The target is a glutaredoxin from Tahibacter, with this sequence: MRAKSIAAAILVLGLGFSFNGSAAPVTPAAPAATKAEAVTMYVMPQCGYCEKARDLLTQRGVPWSELDIVASPQAKQEFDKHGGRGTPLLVIGGEVMQGVDPARLDALLRSHGLVKN

The starting design is a 74-residue minibinder: DEEEDEAVYAKLPPEVDDPEFRRRFRRVARRLRRLDPELHERFLEAMGKAESEEQAHSVLDYYEYRLKKAEKAA

Here is the predicted structure of the unmutated complex.
């Protein structure tokens, strides 16, 4: 459970004595970044259940990435490849959940090791 | 046709049936049927797969966007 640590200086060497990644968008040699991307949520501006999905993930302590299918043609393409029928669409460890169902969310988070038990 | 739209609507989870949702559903279905029959068929198929109130709302939000986009292209 390693949040990016705070460093007294910019760490360009990756010596492990500080938090990786600062204000620069480059650089990351952080395994946690790949774990943080284990949940992706496809969204759009008019999305009545997106806030519920965000609340459920926040309550469970699970980080996620959002991709807006209106703003990003690539996000729309990915949404379509996943068989998206509406938003939110969640991809959790490569498994797709159309909409948000708390019981299925919990089962998927558990099976992918994203929450305890 | 309107009978097909209503048949799909009648199979939705009952908790989704309220006047606002019904009005939005009917508007999308009616306009897509005239403007883009293939997209109308996809809308009905997606809605027919909805297993919860959340899925039905998710589908409707998305197809309202698709309708607006199609109307601008027409």
């Amino acid at each position: 459970m390693r949040a990016k640590s705070i460093a007294a200086a910019i760490l360009v060497l990756g010596l492990g004595f500080s938090f990786n990644g600062s204000a620069a968008p480059v650089t990351p040699a952080a395994p946690a970044a790949t774990k943080a991307e284990a949940v992706t949520m496809y969204v759009m501006p008019q999305c009545g259940y997106c806030e519920k999905a965000r609340d459920l993930l926040t309550q469970r302590g699970v980080p996620w990435s959002e991709l807006d299918i209106v703003a990003s043609p690539q996000a729309k393409q990915e949404f379509d490849k996943h068989g998206g029928r509406g938003t939110p669409l969640l991809v959790i460890g490569g498994e797709v959940m159309q909409g948000v169902d708390p019981a299925r969310l919990d089962a998927l988070l558990r099976s992918h090791g994203l929450v305890k038990n | 046709d309107e009978e097909e739209d209503e048949a799909v609507y009648a199979k939705l989870p009952p908790e989704v049936d309220d006047p606002e949702f019904r009005r939005r559903f009917r508007r999308v279905a009616r306009r897509l049927r005239r403007l883009d029959p293939e997209l109308h068929e996809r809308f009905l198929e997606a809605m027919g797969k909805a297993e919860s109130e959340e899925q039905a709302h998710s589908v409707l939000d998305y197809y309202e966007y698709r309708l607006k986009k199609a109307e601008k292209a027409a």

The site centres on target loops that carry Met44, Gln46 to Gly48, Ile69, Val70, Arg85 to Pro88 and Val100. Helices contribute Tyr49, Lys52, Lys76, Phe79 and Asp80, and a strand adds Gln98. The binder lays its fourth helix across this surface, while Ala46 and Lys49 of its third helix rest against the target's Arg85. All structures and outcomes here are computed, and none has been measured.

Each round mutates the parent sequence, the best binder so far, and is judged against it.

Round 1 puts aspartate in place of the binder's Glu54 and histidine in place of Tyr62, and is predicted to be strongly deleterious. In the parent, Glu54 lies against the target's Tyr49 and Val100 and forms a salt bridge with Lys52. Tyr62 nestles among the target's Met44, Ile69, Phe79, Arg85 and Gly86 and hydrogen-bonds to Lys76. Both replacements have less reach, but the variant has no reliable docked model to show which matters.

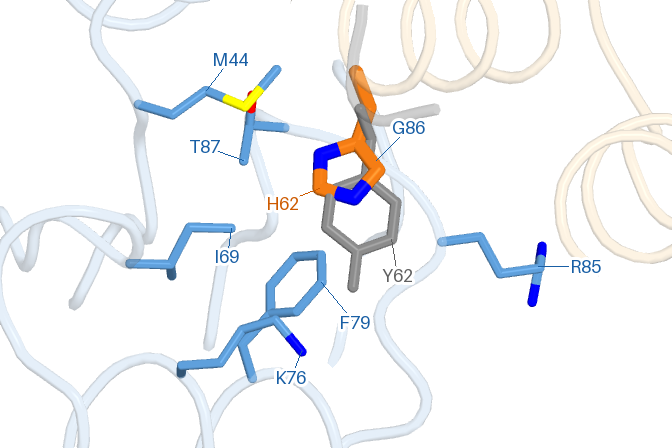
Histidine in place of Tyr62 near the target's Met44, Lys76 and Phe79, with the old side chain gray, the new one orange and target residues blue. Each close-up shows one of several predicted models, with close polar atoms joined by dashes; the text counts only contacts that most of the models share.

Round 2, with glutamate in place of both His57 and Asp61, outperforms the parent in silico. Position 57 still leans on the target's Tyr49. Glu61 keeps the hydrogen bond to the backbone of target Gly48 and also meets Gln46 and Cys47, plausibly thanks to its extra methylene. Meanwhile the binder's Glu54 gives up its salt bridge, gaining contact with target Gly99 and a hydrogen bond to the Val100 backbone. Both mutations are carried forward and share the credit.

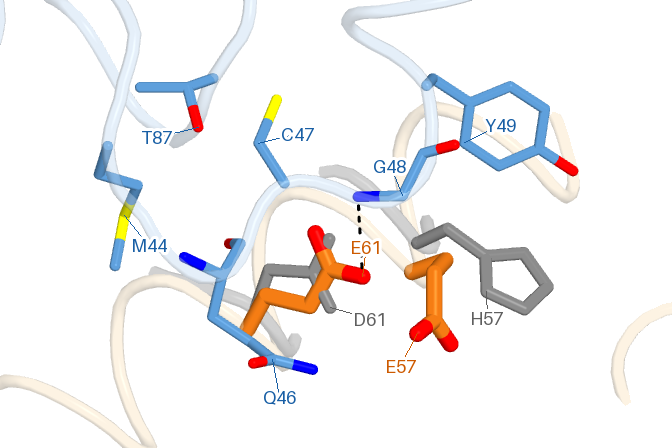
Glutamate in place of His57 and Asp61, with target residues Gln46 to Tyr49.

Valine in place of Glu54 and alanine in place of Tyr62 make round 3 underperform badly in silico. No binding mode can be assigned with confidence. Valine's side chain cannot hydrogen-bond to the target's Val100 backbone, and alanine would vacate the space between Met44 and Phe79, so either could be responsible.

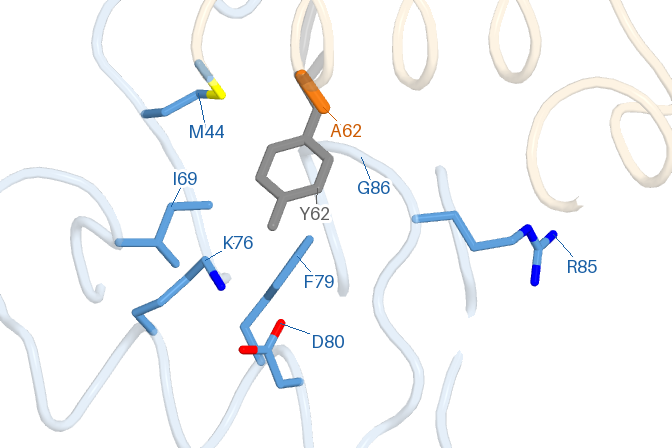
Alanine in place of Tyr62, laid onto the parent's pose, near target Met44, Ile69 and Phe79.

Round 4 introduces aspartate in place of Glu57 and asparagine in place of Glu61, a pair predicted to be highly deleterious. Asp57 still touches the target's Tyr49, but Asn61 bonds to the backbone of Gln46 instead of Gly48 and loses Cys47. The binder's Ser58 also leaves target Gly86. Glu54 loses Gly99 and regains its salt bridge to Lys52, which suggests that this ion pair alone counts for little.

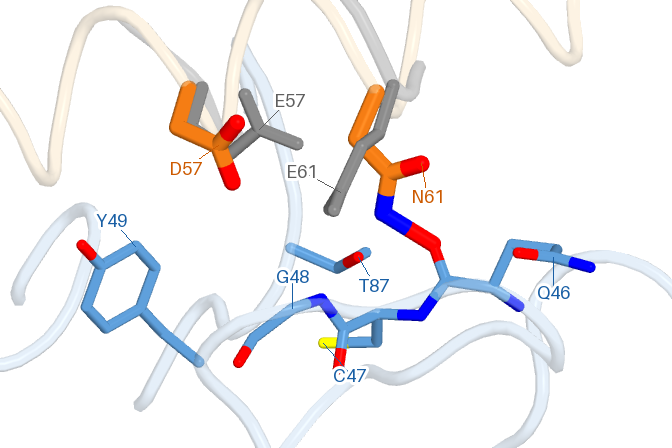
Aspartate in place of Glu57 and asparagine in place of Glu61, with target residues Gln46 to Tyr49.

In round 5, valine in place of Ala46 and tyrosine in place of Glu61 underperform by a wide margin in silico. The binder's placement becomes uncertain. Both mutations add bulk, one against the target's Arg85 and the other against the loop around Cys47, so crowding is a possible cause.

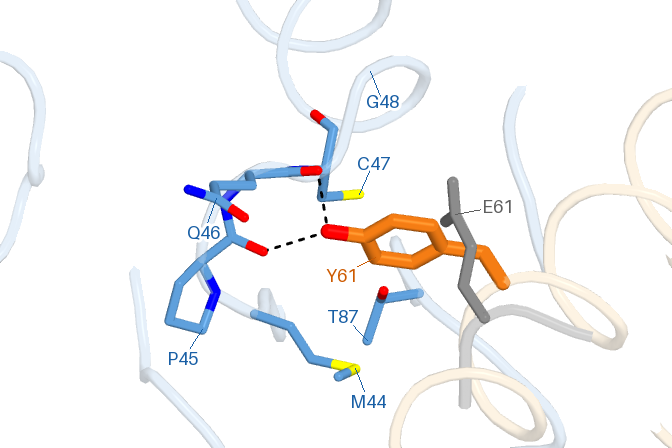
Tyrosine in place of Glu61 beside the target loop from Met44 to Gly48.

Round 6 combines leucine in place of Glu61 with glutamine in place of Tyr65, and the predicted effect is strongly deleterious. Leucine touches the target's Met44 and Gln46 but has no polar group for Gly48. Where Tyr65 covers target Met44 and Val70, glutamine keeps Val70 and hydrogen-bonds to the Pro45 backbone. Farther along the helix, Glu54 loses Gly99 and Val100. One new hydrogen bond apparently cannot offset these losses.

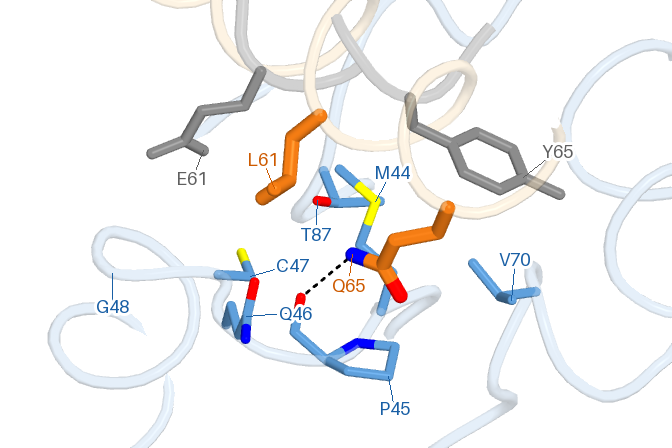
Leucine in place of Glu61 and glutamine in place of Tyr65, with target Met44, Pro45, Gly48 and Val70.

With alanine in place of Glu54 and arginine in place of Glu61, round 7 severely underperforms in silico. It yields no trustworthy complex. The parent's glutamates accept hydrogen bonds from the target backbone at Val100 and Gly48; alanine's side chain cannot, and arginine's is a donor, so both links are probably lost.

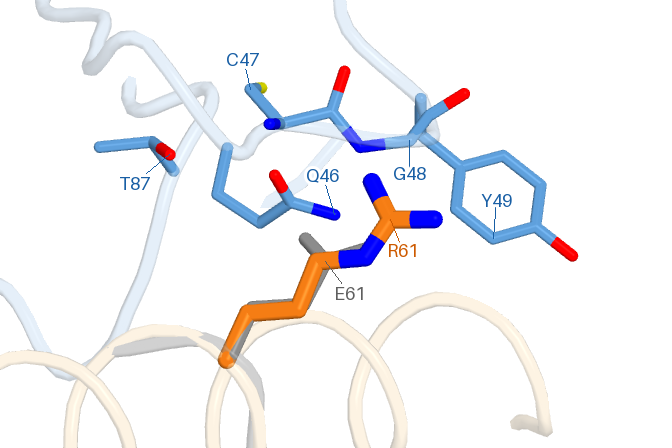
Arginine in place of Glu61, laid onto the parent's pose, near target Gln46, Cys47 and Gly48.

Round 8 tests valine in place of Gln55 and tyrosine in place of Ser58, which are predicted to be very deleterious together. In the parent, Gln55 hydrogen-bonds to the backbone of target Gln98, and Ser58 to that of Thr87. The variant cannot be placed reliably. Valine lacks the amide, and a serine sitting so close to the target's main chain may leave no room for a ring.

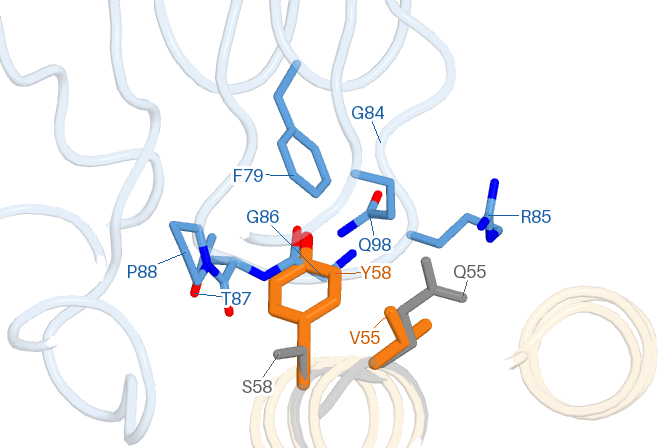
Valine in place of Gln55 and tyrosine in place of Ser58, laid onto the parent's pose, with target Gly86, Thr87 and Gln98.

Arginine in place of Glu54 and phenylalanine in place of Tyr65 leave round 9 underperforming heavily in silico. Phe65 preserves the contacts with target Met44 and Val70. Arg54 keeps Tyr49 but loses Gly99 and Val100 and brings a positive charge near the target's Lys52, while the binder's Ser58 slips off Gly86. Arginine is the likelier cause, though it is not tested alone.

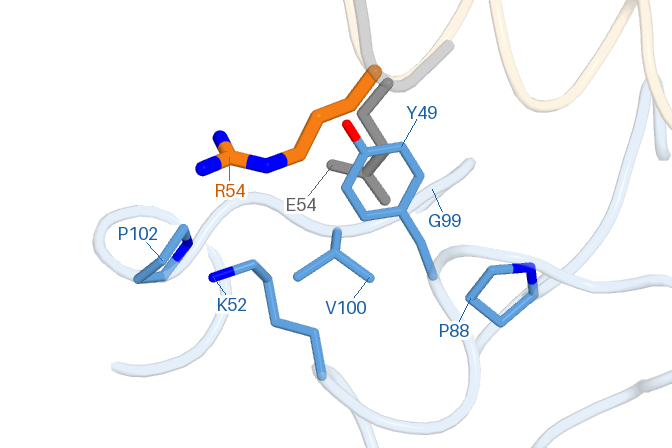
Arginine in place of Glu54 near target Tyr49, Lys52 and Val100.

Round 10 has aspartate in place of Glu61 and isoleucine in place of Tyr62, and is predicted to be severely deleterious. No dependable pose emerges. Since the starting design docks with Asp61, suspicion falls more on isoleucine, which has neither a flat ring to set against the target's Phe79 nor a hydroxyl for Lys76.

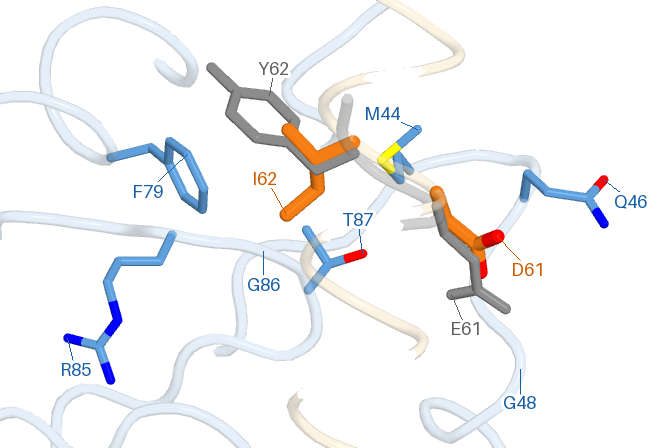
Aspartate in place of Glu61 and isoleucine in place of Tyr62, laid onto the parent's pose, with target Met44, Gly48 and Phe79.

In round 11, aspartate in place of Glu57 and histidine in place of Tyr63 greatly underperform in silico. Asp57 actually gains a hydrogen bond to the target's Tyr49, and position 63 only grazes Arg85 with either side chain. The binder's Glu61 loses target Cys47, but the contacts hardly explain so large a drop.

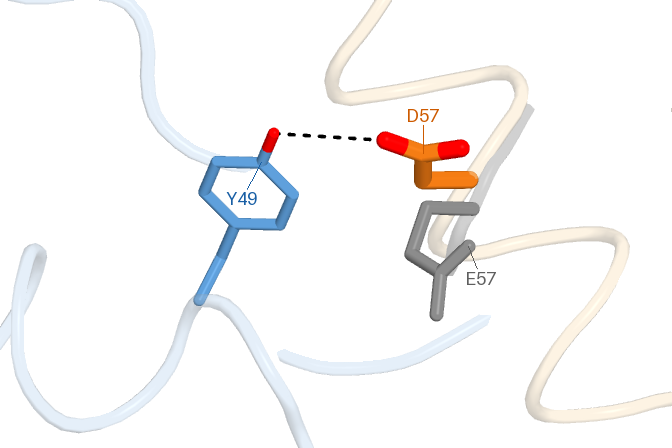
Aspartate in place of Glu57 beside the target's Tyr49.

Round 12 places asparagine in place of Ala46 and glutamine in place of Arg66; this is predicted to be deleterious, though less so than the preceding round. Asn46 rests on the target's Arg85 as alanine does. Gln66 removes a positive charge near target Lys76 and only brushes that residue. Relieving repulsion might be expected to help, so the contacts leave this result unexplained.

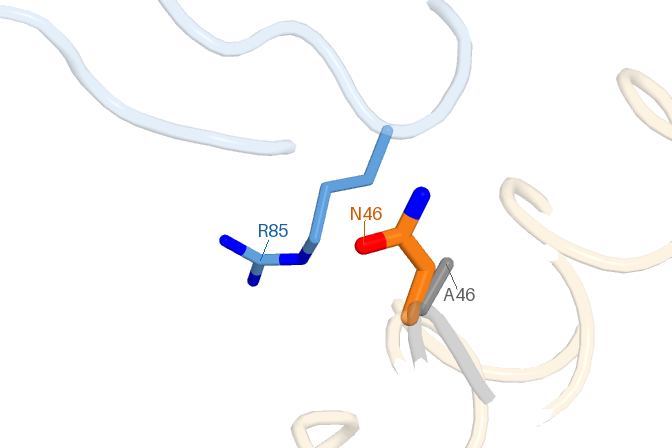
Asparagine in place of Ala46 beside the target's Arg85.

Histidine in place of Glu54 and arginine in place of Tyr62, in round 13, underperform drastically in silico. The docking is too uncertain to read. Arginine would bring positive charge between the target's Lys76 and Arg85, and histidine may be unable to reproduce glutamate's bond to the Val100 backbone.

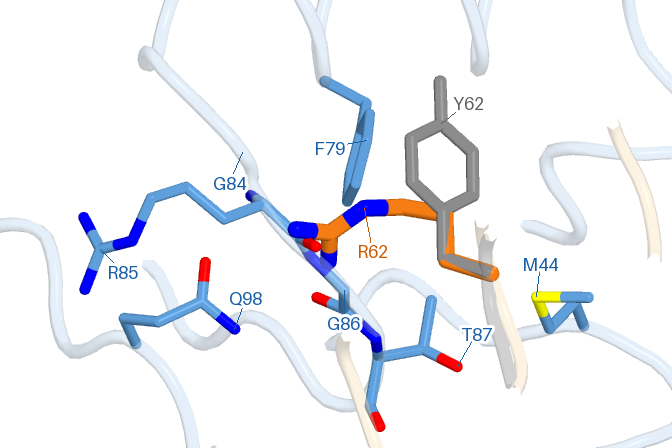
Arginine in place of Tyr62, laid onto the parent's pose, near target Met44, Phe79 and Arg85.

Round 14, with glutamine in place of Glu54 and serine in place of Glu57, is predicted to be neutral. Gln54 retains the contacts with target Tyr49, Gly99 and Val100, including the backbone hydrogen bond. Ser57 scarcely reaches Tyr49, but the binder's Glu53 now hydrogen-bonds to it, perhaps compensating. Position 54 thus seems to need length and a hydrogen-bond acceptor more than charge. The parent sequence stays unchanged.

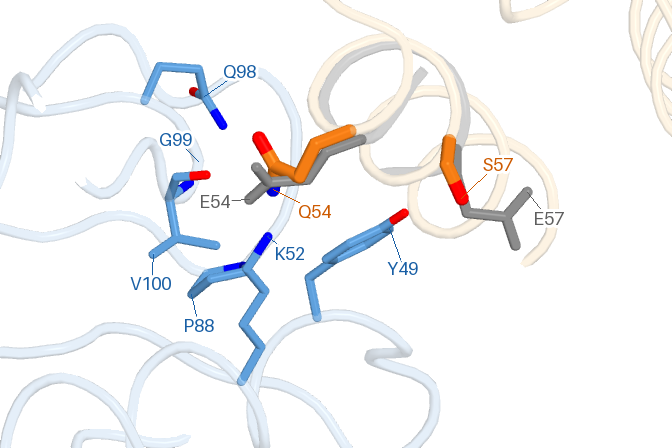
Glutamine in place of Glu54 and serine in place of Glu57, with target Tyr49, Gly99 and Val100.

Round 15 uses glutamine in place of Glu53 and asparagine in place of Gln55, with a strongly deleterious predicted effect. The binder has no well-defined position on the target. Glu53 makes only glancing contact with target Tyr49 in the parent, so the more plausible explanation is that Asn55 is too short to reach the Gln98 backbone.

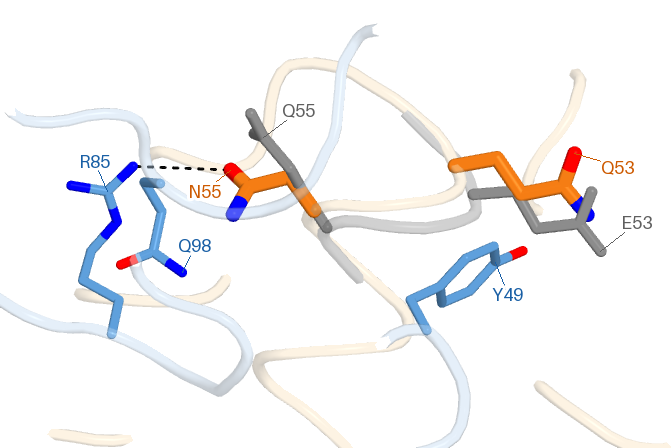
Glutamine in place of Glu53 and asparagine in place of Gln55, with target Tyr49, Arg85 and Gln98.

Threonine in place of Ala46 and valine in place of Glu54 cause round 16 to underperform sharply in silico. Again there is no credible docked structure. Valine forfeits the side-chain bond to target Val100, and both new residues branch at the beta carbon, which helices tend to disfavor.

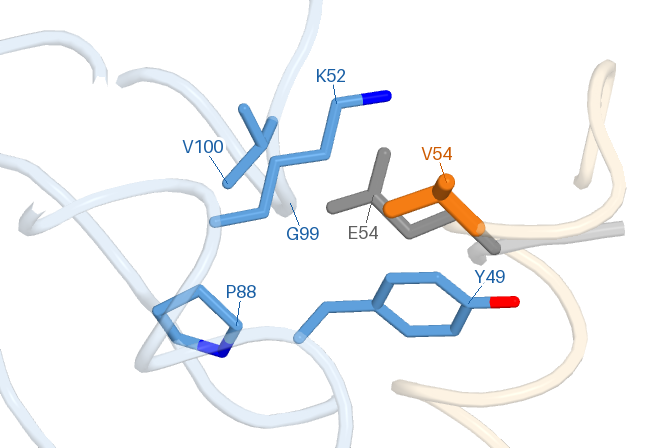
Valine in place of Glu54 near target Tyr49, Gly99 and Val100.

In round 17, leucine in place of Glu61 and phenylalanine in place of Tyr62 are predicted to be highly deleterious. The complex cannot be modelled confidently. These side chains lack the oxygens that bond to the target's Gly48 and Lys76. Leu61 still permits docking in round 6, hinting that the hydroxyl of Tyr62 matters in addition to its ring.

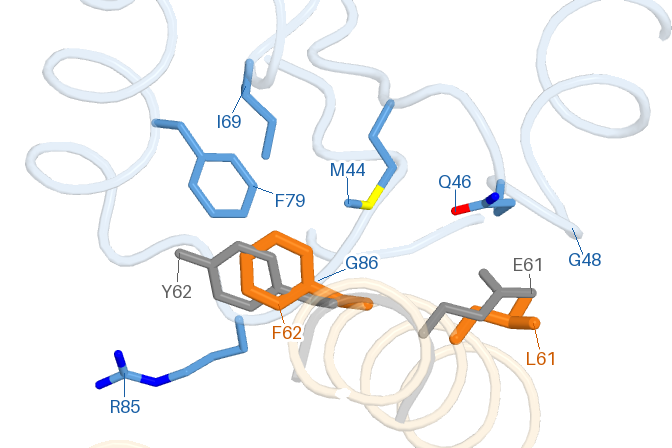
Leucine in place of Glu61 and phenylalanine in place of Tyr62, with target Met44, Gly48 and Phe79.

Round 18 pairs aspartate in place of Glu53 with alanine in place of Glu54, and underperforms by a large margin in silico. Position 53 remains at the fringe of the target's Tyr49. Ala54 still touches that ring but loses Gly99 and Val100, including the hydrogen bond, which is the most evident explanation.

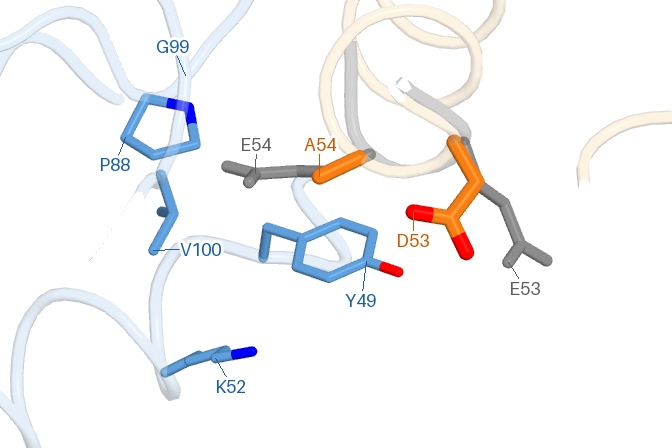
Aspartate in place of Glu53 and alanine in place of Glu54, with target Tyr49, Gly99 and Val100.

Round 19 brings tyrosine in place of Val59 and methionine in place of Tyr65, and is predicted to be beneficial. Val59 simply lies against the target's Arg85, whereas tyrosine also hydrogen-bonds to it and extends to Gln98. Flexible, nonpolar Met65 maintains contact with target Met44 and Val70. These gains appear to outweigh two costs: the binder's Ser58 loses target Gly86, and its Lys49 now sits near the like charge of Arg85. Tyr59 makes the visible additions, but neither mutation is isolated, and both are carried forward.

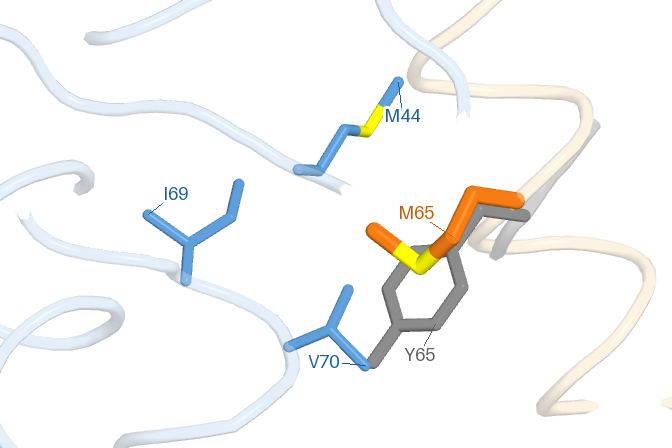
Methionine in place of Tyr65 near target Met44, Ile69 and Val70.

This variant is the best overall. It carries Glu57, Tyr59, Glu61 and Met65, has a confidently modelled interface and far outperforms the starting design in silico. Its sequence is: DEEEDEAVYAKLPPEVDDPEFRRRFRRVARRLRRLDPELHERFLEAMGKAESEEQAESYLEYYEMRLKKAEKAA

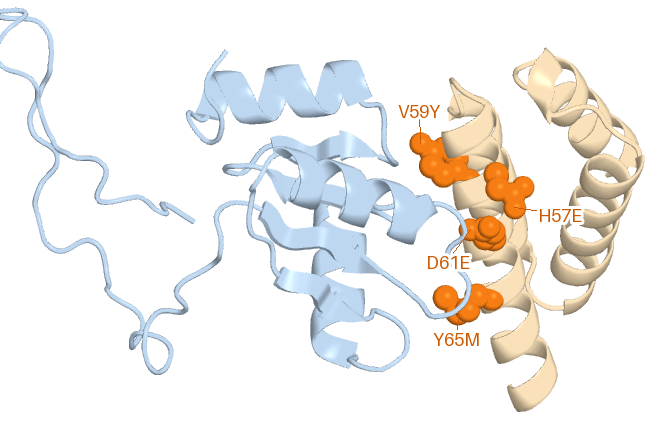
The whole final complex, with the target pale blue, the binder pale orange and the side chains that differ from the start as orange spheres.

Because every mutation is tested in a pair, what this target wants must be inferred position by position. The predictions favor a helix that hydrogen-bonds to the target's exposed backbone: binder Gln55 to Gln98, Ser58 to Thr87 and Glu61 to Gly48. At binder position 54 they favor glutamate or glutamine, long enough to lie across target Tyr49 and reach Val100. In the final model, Glu54 again forms its salt bridge with Lys52.

They also favor tyrosine at binder position 62, seated among the target's Met44, Ile69 and Phe79 and bonded to Lys76; every variant that replaces it loses a reliable pose. Around it, the best design uses Tyr59 against target Arg85 and Gln98, nonpolar Met65 over Met44 and Val70, and Glu57 on Tyr49, while keeping the small Ala46 beside Arg85.

The predictions argue against shortened side chains at binder positions 54 and 55, bulk at 58, aspartate at 57, arginine at 54, 61 or 62, and nonpolar residues wherever a side chain bonds to the target's backbone.